User: One side of this binding site has an aspartate on a loop, with two more acids just along the chain. What does the starting antibody put against it? The target is a polyketide cyclase/dehydrase and lipid transport protein from Bacilli, and the binder is an antibody Fv with a heavy chain (HC) and a light chain (LC).
Target sequence: MKFSFELKTDATLEQVWGLYEDVNKWFSWESDLEDISLESEFKTGTHGTMKLVGRPQVTFVLESVTTNKEFTNKTIIPSIGEIYFSHEISKIDDKTLVKHSVEFVPLNRKAISEDLGLVSQVFSSVPKSVFSLLEVANG
Starting HC and LC sequences: VH: QVQLVQSGAEVKKPGASVKVSCETSGYSITDKAISWVRQAPGHGLEWMGWILARNGRTNYAQKLQGRVTMTTDTSTSTAYMELRSLRSDDTAVYYCARTESGEKMKVYWGQGTLVTVSS VL: DIQMTQSPSSVSASVGDRVTITCRASQGSILDLAWFQHKPGKAPKLLIYAATSLGSGVPSRFSGSGSGTDFTLTISSLQPEDFATYYCQQRYGSRATFGQGTRLEIK

Folding the sequences together gives this model.
Amino acid sequence: MKFSFELKTDATLEQVWGLYEDVNKWFSWESDLEDISLESEFKTGTHGTMKLVGRPQVTFVLESVTTNKEFTNKTIIPSIGEIYFSHEISKIDDKTLVKHSVEFVPLNRKAISEDLGLVSQVFSSVPKSVFSLLEVANG
Amino acid sequence: QVQLVQSGAEVKKPGASVKVSCETSGYSITDKAISWVRQAPGHGLEWMGWILARNGRTNYAQKLQGRVTMTTDTSTSTAYMELRSLRSDDTAVYYCARTESGEKMKVYWGQGTLVTVSS
Amino acid sequence: DIQMTQSPSSVSASVGDRVTITCRASQGSILDLAWFQHKPGKAPKLLIYAATSLGSGVPSRFSGSGSGTDFTLTISSLQPEDFATYYCQQRYGSRATFGQGTRLEIK
């Protein structure tokens, strides 16, 4: 089950990517962020921790990182399933398209309509974070 | 270590306002949100809201929306909770709290501030 | 807003007893369910977060279970210091709600 939000910007791919690859800059566009750390460089396979206000601290892995194109982090919720946070950037005409997505993969079952509450709650801050990201990227 | 020290007890009349302070130490006030919780005599705990000092973002309990304002002063490492248009049922002990992050999850609490609203 | 209903309202028990307290949400898919211990004149203490994880310095006789709308706090062998009022708290998005509390008294 996947929710997505996308927005076009005059910022370049490199301007947006610069805000992704340095997790210390996430405080500037993730409005609910209390804490973030990586165990090593911003690359595929790196583990990290993140804390948002009103949510438990989570560990995550950078499932994939492709410079100037996308990165995805995965969090495991024990006994419940996995959540993938995708961040994609691409050129559309003379602008940059930025797309953030949340995907929930339930443990040992198919997604059902009851999962909408969980996914919508996890996704609820994403559109505002995209707007904030683009403000900082243009600024 | 982390400490949260609150202002002293207050007595107020109905219709007045109260502003409770919570002075933090042992960390940077911009690092973590401050939550406010109250307990009226003979009642359970009630969550009031939180503030994240880094960007001034707040979130308030629905029933308190419009009557509560949470602020911070980063130069004094102090959080404030102001409750306006006080009623007798606002008589309570008010707590500030901060959640630790990391694998050893803990909540740090202020000592509580008794606010009495009486005519 | 999500309402949290605890059961029972009070329980009398002896040292060494196994005690269970339940908490039910008015709506499903609670992401973060916490349990707090509160003694008169003291600040509340976090026992359990994320439904099942022990808080820092919390004895292993405390455990949490449940998911969705139904959650349980268990004390496997009651100690003298465990007599208190216990609250569940849901944290749904950026808002939170406490249950009404359960008073645990010495028999």

Advisor: That aspartate is target D32, and HC R57 in CDR-H2 forms a salt bridge with it. Nearby, HC K32 in CDR-H1 pairs with target D35 and packs against target E34, while HC R54 reaches target F27 and the backbone of target L33. The light chain covers a different surface, around target P56, L118 and Q121. Structures and verdicts alike are computed, not measured, so whether any of these designs binds is unknown. Residues are numbered sequentially along each chain.

User: Take HC L52V/LC S29P first. What do those positions do?

Advisor: HC L52, in CDR-H2, packs on target D32 and V53. LC S29, in CDR-L1, packs on target L118 and hydrogen-bonds to the backbone of target E114. The calculation disfavors the pair, so the parent sequence stays as it is. The model no longer places either new side chain reliably. Proline has no hydroxyl to replace serine's hydrogen bond, and valine is smaller than leucine, but the two effects can't be separated.

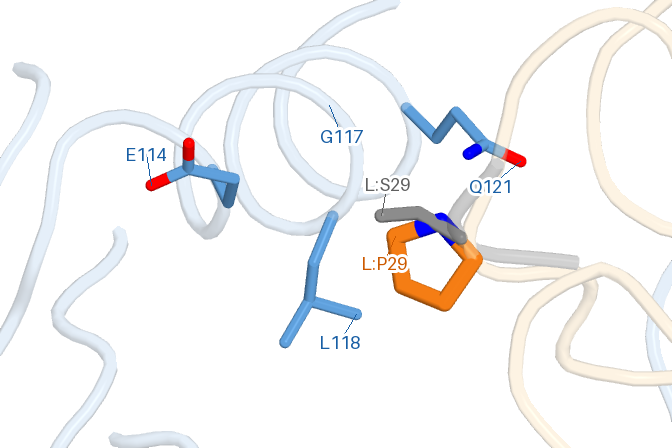
Old side chain in gray, new one in orange and target in blue: LC S29P near target E114, G117, L118 and Q121. Dashes in these pictures mark polar contacts in a single prediction; the text follows the consensus of the predictions, so the two can differ.

User: What about HC T99K, in CDR-H3?

Advisor: T99 makes only marginal contact with target K51. This single replacement is a predicted loss, and the parent sequence is kept. The lysine has no dependable position in the model. A likely reason is charge: it would bring a second positive group towards target K51.

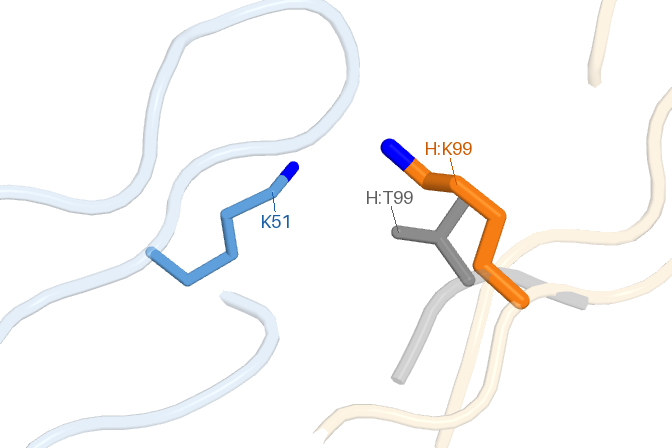
HC T99K beside target K51.

User: And a milder change at that position, joined to a larger one in the light chain: HC T99S/LC L31W?

Advisor: HC T99 is still at the edge of target K51, and LC L31 in CDR-L1 packs on target L118. The calculation favors this pair, which becomes the new parent sequence. S99 keeps the same slight contact, W31 packs on target I77, and LC Y49 now packs on target P56. The broad, largely nonpolar tryptophan plausibly suits the isoleucine, though the pairing leaves its share of the gain unproven.

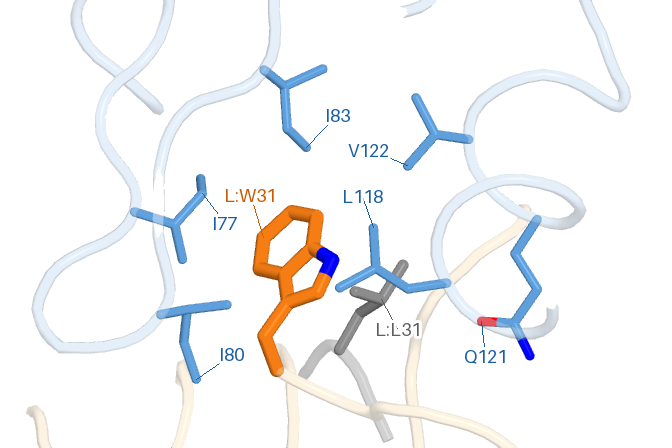
LC L31W with target I77, I80, I83, L118, Q121 and V122.

User: Next come four light-chain replacements at once: G28L/S29A/Y92K/G93R. What is there to begin with?

Advisor: Y92, in CDR-L3, packs on target Q121. G28 in CDR-L1 and G93 in CDR-L3 only skim the target, near G117 and around R55, Q121 and S124 respectively, and S29 has no lasting contact in this parent. The set is strongly disfavored, so none of it is carried forward. The model can't settle the altered loops on the target. Two added positive charges near target R55 may contribute, but no single replacement can be blamed.

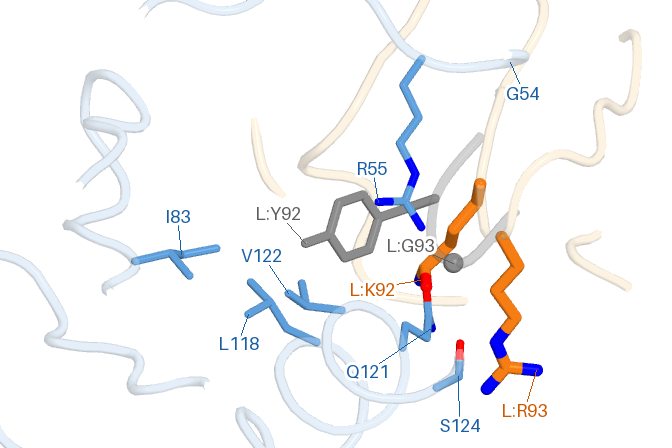
LC Y92K and G93R around target G54, R55, I83, L118, Q121, V122 and S124.

User: How about four spread over both chains, HC A33D/N55S with LC S29T/D32Y?

Advisor: HC A33, in CDR-H1, packs on target V53 and makes a backbone hydrogen bond to target E34. HC N55, in CDR-H2, bonds to the backbone of target S31. LC D32, in CDR-L1, lightly touches target G54, R55 and P56, and LC S29 has no steady partner. This is a large predicted loss, and the parent sequence stands. None of the four new residues has a trustworthy placement. Putting an aspartate at HC 33, next to target E34, invites charge repulsion, which may be part of the problem.

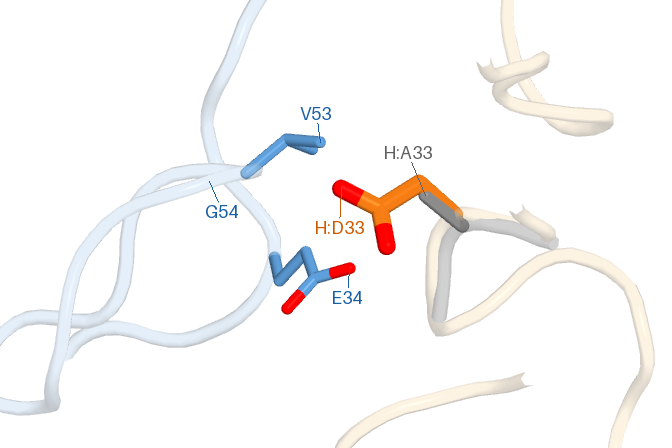
HC A33D laid onto the earlier design's pose, near target E34, V53 and G54.

User: Then a single replacement in CDR-L3: LC R91W?

Advisor: R91 lies near target G54 and R55 but hardly engages them. The calculation favors tryptophan here, and R91W joins the parent sequence. W91 packs on target V53, G54 and R55, and its backbone hydrogen-bonds to target Q121. HC R57 loses a hydrogen bond to target S31, evidently a tolerable cost. The likely gain is twofold: a positive charge leaves the neighborhood of target R55, and a flat aromatic surface takes its place.

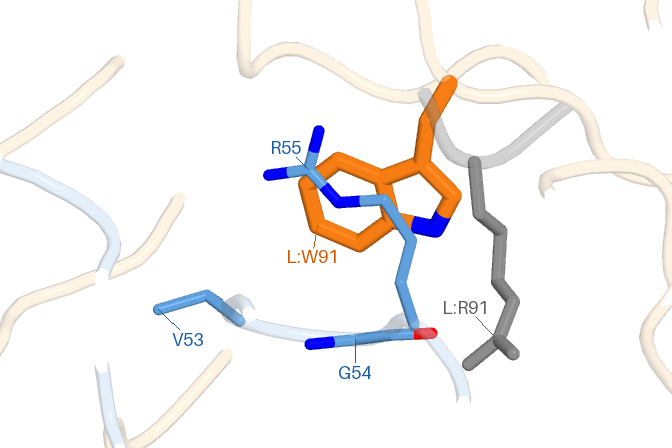
LC R91W, with the old binder laid onto the new pose, at target V53, G54 and R55.

User: What if that side chain is removed, with LC W91G/G93A?

Advisor: W91 has the contacts just described, and the backbone of G93 hydrogen-bonds to target S124. The pair is disfavored, leaving the parent sequence unchanged. Neither G91 nor A93 holds a steady contact with the target. Glycine has no side chain to cover target V53 to R55, which probably accounts for some of the loss, although G93A could also matter.

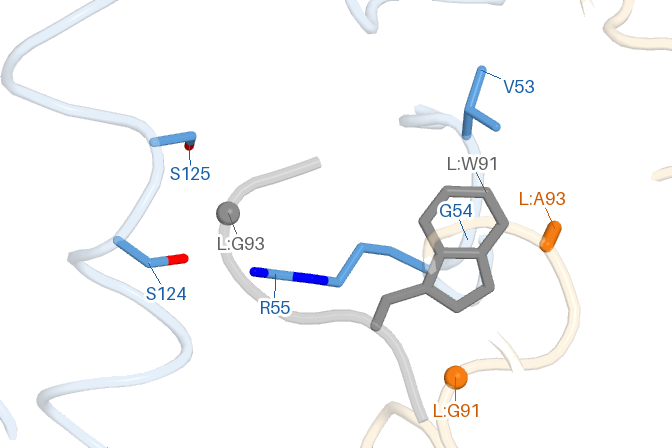
LC W91G and G93A near target V53, G54, R55, S124 and S125.

User: And HC R57S/LC W91E?

Advisor: In this parent, HC R57 packs on target S31 and hydrogen-bonds to the backbone of target S28. LC W91 still covers target V53, G54 and R55. The outcome is a predicted loss, and both original residues stay. S57 keeps packing on target S31 and bonds to its backbone, and HC L52 gains packing on target D32, but E91 packs only on target G54. The smaller contact at LC 91 is the likelier weakness, though the pair doesn't isolate it.

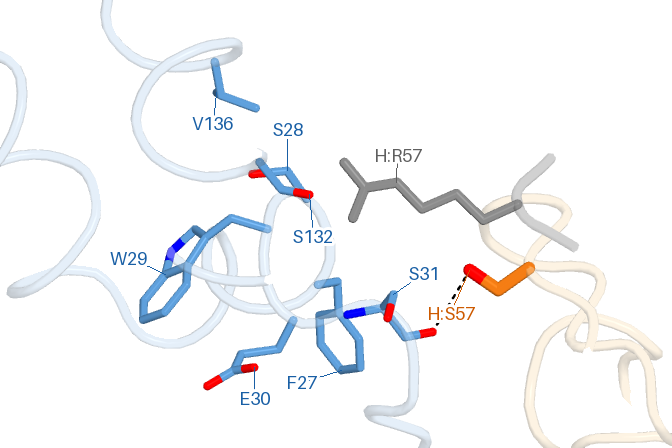
HC R57S near target F27, S28, W29, E30, S31, S132 and V136.

User: LC D32S alone?

Advisor: D32 packs on target R55 and hydrogen-bonds to target Q121. The calculation is neutral on this one, so the parent sequence keeps D32. S32 only grazes target Q121, and LC I30 loses its packing on target I77, but LC S29 and W31 both gain packing on target L118. Those gains may offset the losses.

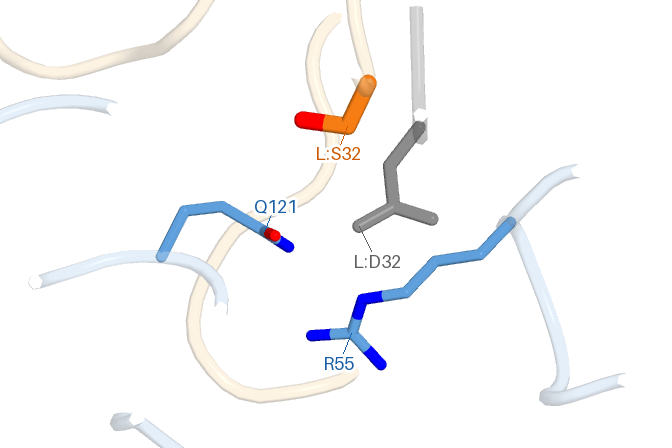
LC D32S beside target R55 and Q121.

User: What about switching the character of two contact residues, HC R54D/LC W31R?

Advisor: HC R54 packs on target F27, and LC W31 on target I77. The pair is heavily disfavored and is dropped. The model finds no reliable position for either new residue. Both swaps look unfavorable on chemistry: an aspartate close to the target's acidic stretch, and a charged arginine facing isoleucine. Their shares can't be told apart.

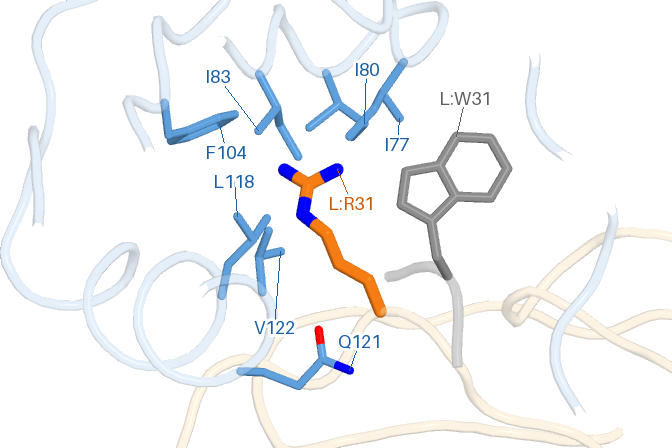
LC W31R laid onto the earlier design's pose, with target I77, I80, I83, F104, L118, Q121 and V122.

User: Does a larger aromatic help at LC Y92W?

Advisor: Y92 packs on target Q121 and S124. The predicted effect is flat, and the parent sequence retains tyrosine. W92 keeps both contacts and adds target S120, while the backbone of LC G93 gains a hydrogen bond to target R55. One aromatic seems to serve about as well as the other, and the contacts don't show why the extras bring no gain.

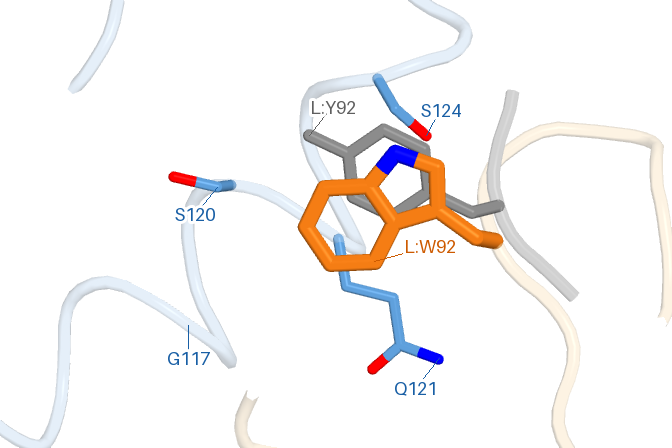
LC Y92W at target G117, S120, Q121 and S124.

User: Then HC S101R/LC D32G?

Advisor: HC S101, in CDR-H3, packs on target K51. LC D32 packs on target R55 and hydrogen-bonds to target Q121. The calculation disfavors the pair, so the parent sequence holds. R101 does form a salt bridge with target D35, and LC G93 gains a backbone bond to target R55, but G32 touches nothing steadily. Since D32S was neutral, losing the aspartate's contacts may not be the whole story, and the contacts leave the result partly unexplained.

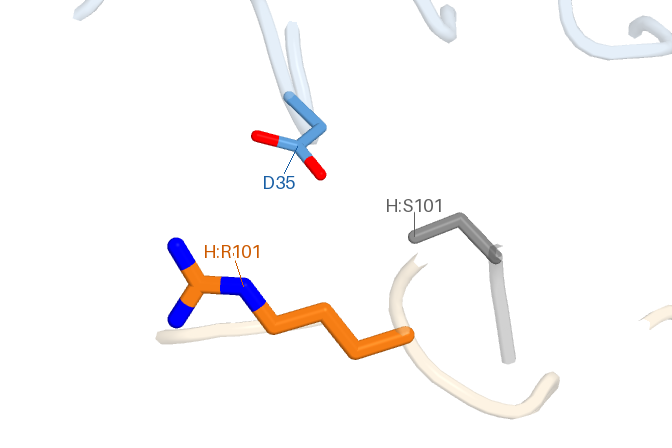
HC S101R, with the old binder laid onto the new pose, beside target D35.

User: What of LC W31L/S94D, which puts leucine back at 31?

Advisor: W31 packs on target I77, and S94, in CDR-L3, hydrogen-bonds to target D32. The pair is favored and enters the parent sequence. L31 still packs on target I77, and D94 packs on target D32. LC S29 gains packing on target L118 and a backbone bond to target Q121, and LC G93 regains its bond to target R55, while LC I30 loses target I77. The new CDR-L1 contacts may explain the gain. Charge doesn't, since D94 faces another acid.

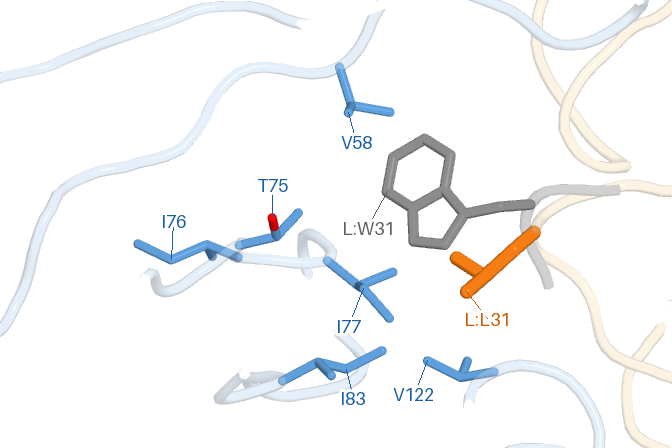
LC W31L near target V58, T75, I76, I77, I83 and V122.

User: And four together, HC N59E/G102Q with LC W91Y/D94Y?

Advisor: HC N59 in CDR-H2 and HC G102 in CDR-H3 have no steady contact. LC W91 covers target V53, G54 and R55 and bonds to target Q121 and G54, while LC D94 packs on target D32. This set is a predicted gain, and all four are carried forward. Y91 keeps packing on target G54 and R55 and bonds to the backbone of target V53. Y94 packs on target D32 and S125, E59 lies near target K128, and Q102 near target Q57. HC R54 and R57 gain hydrogen bonds to target L33 and S31, though HC M105 and LC Y92 and G93 each lose a contact. Replacing an acid beside target D32 with an uncharged aromatic is a plausible help, but no replacement is isolated.

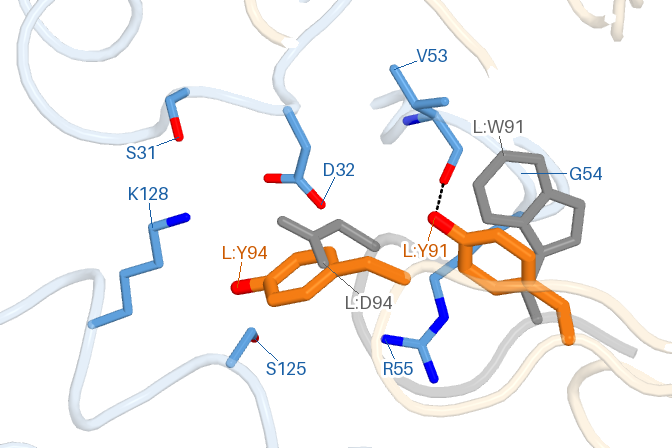
LC W91Y and D94Y around target S31, D32, V53, G54, R55, S125 and K128.

User: Which design is best overall?

Advisor: This latest parent sequence is, and the calculation favors it by a large margin over the starting design.
Final HC and LC sequences: VH: QVQLVQSGAEVKKPGASVKVSCETSGYSITDKAISWVRQAPGHGLEWMGWILARNGRTEYAQKLQGRVTMTTDTSTSTAYMELRSLRSDDTAVYYCARSESQEKMKVYWGQGTLVTVSS VL: DIQMTQSPSSVSASVGDRVTITCRASQGSILDLAWFQHKPGKAPKLLIYAATSLGSGVPSRFSGSGSGTDFTLTISSLQPEDFATYYCQQYYGYRATFGQGTRLEIK

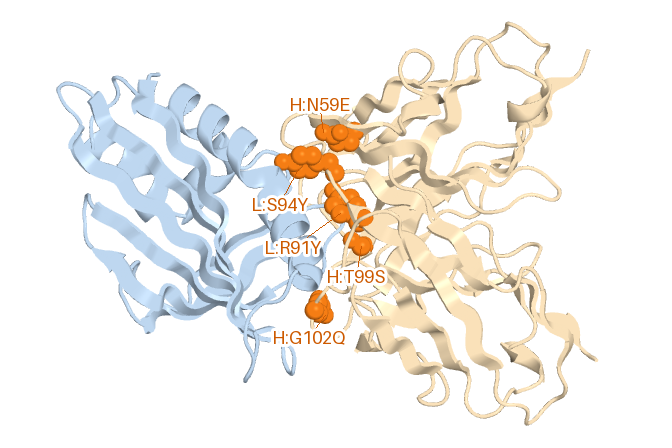
The whole final complex, target pale blue and binder pale orange, with side chains that differ from the start as orange spheres.

User: So what does this target want from a binder?

Advisor: The predictions favor a heavy chain that meets the acidic stretch, target D32 to D35, with positive and polar groups: HC K32, R54, N55 and R57. HC A33 fits as a small residue beside target E34. Acids at HC 33 and 54 appear only in strongly disfavored sets, so they are best avoided, if tentatively. Near target K51, lysine at HC 99 is disfavored on its own, whereas serine sits in a favored pair.

On the light chain, the clearest lesson is position 91: tryptophan beats arginine in isolation, and tyrosine appears in a later favored set. Glycine and glutamate there occur only in disfavored pairs. An aromatic also suits LC 92, where tyrosine and tryptophan come out level. LC 31 faces isoleucine and favors a nonpolar side chain, leucine or tryptophan, while arginine is suspect. LC 32 tolerates serine, so its aspartate looks useful but not essential. At LC 94, both aspartate and then tyrosine arrive in favored sets, so the preference for tyrosine remains provisional.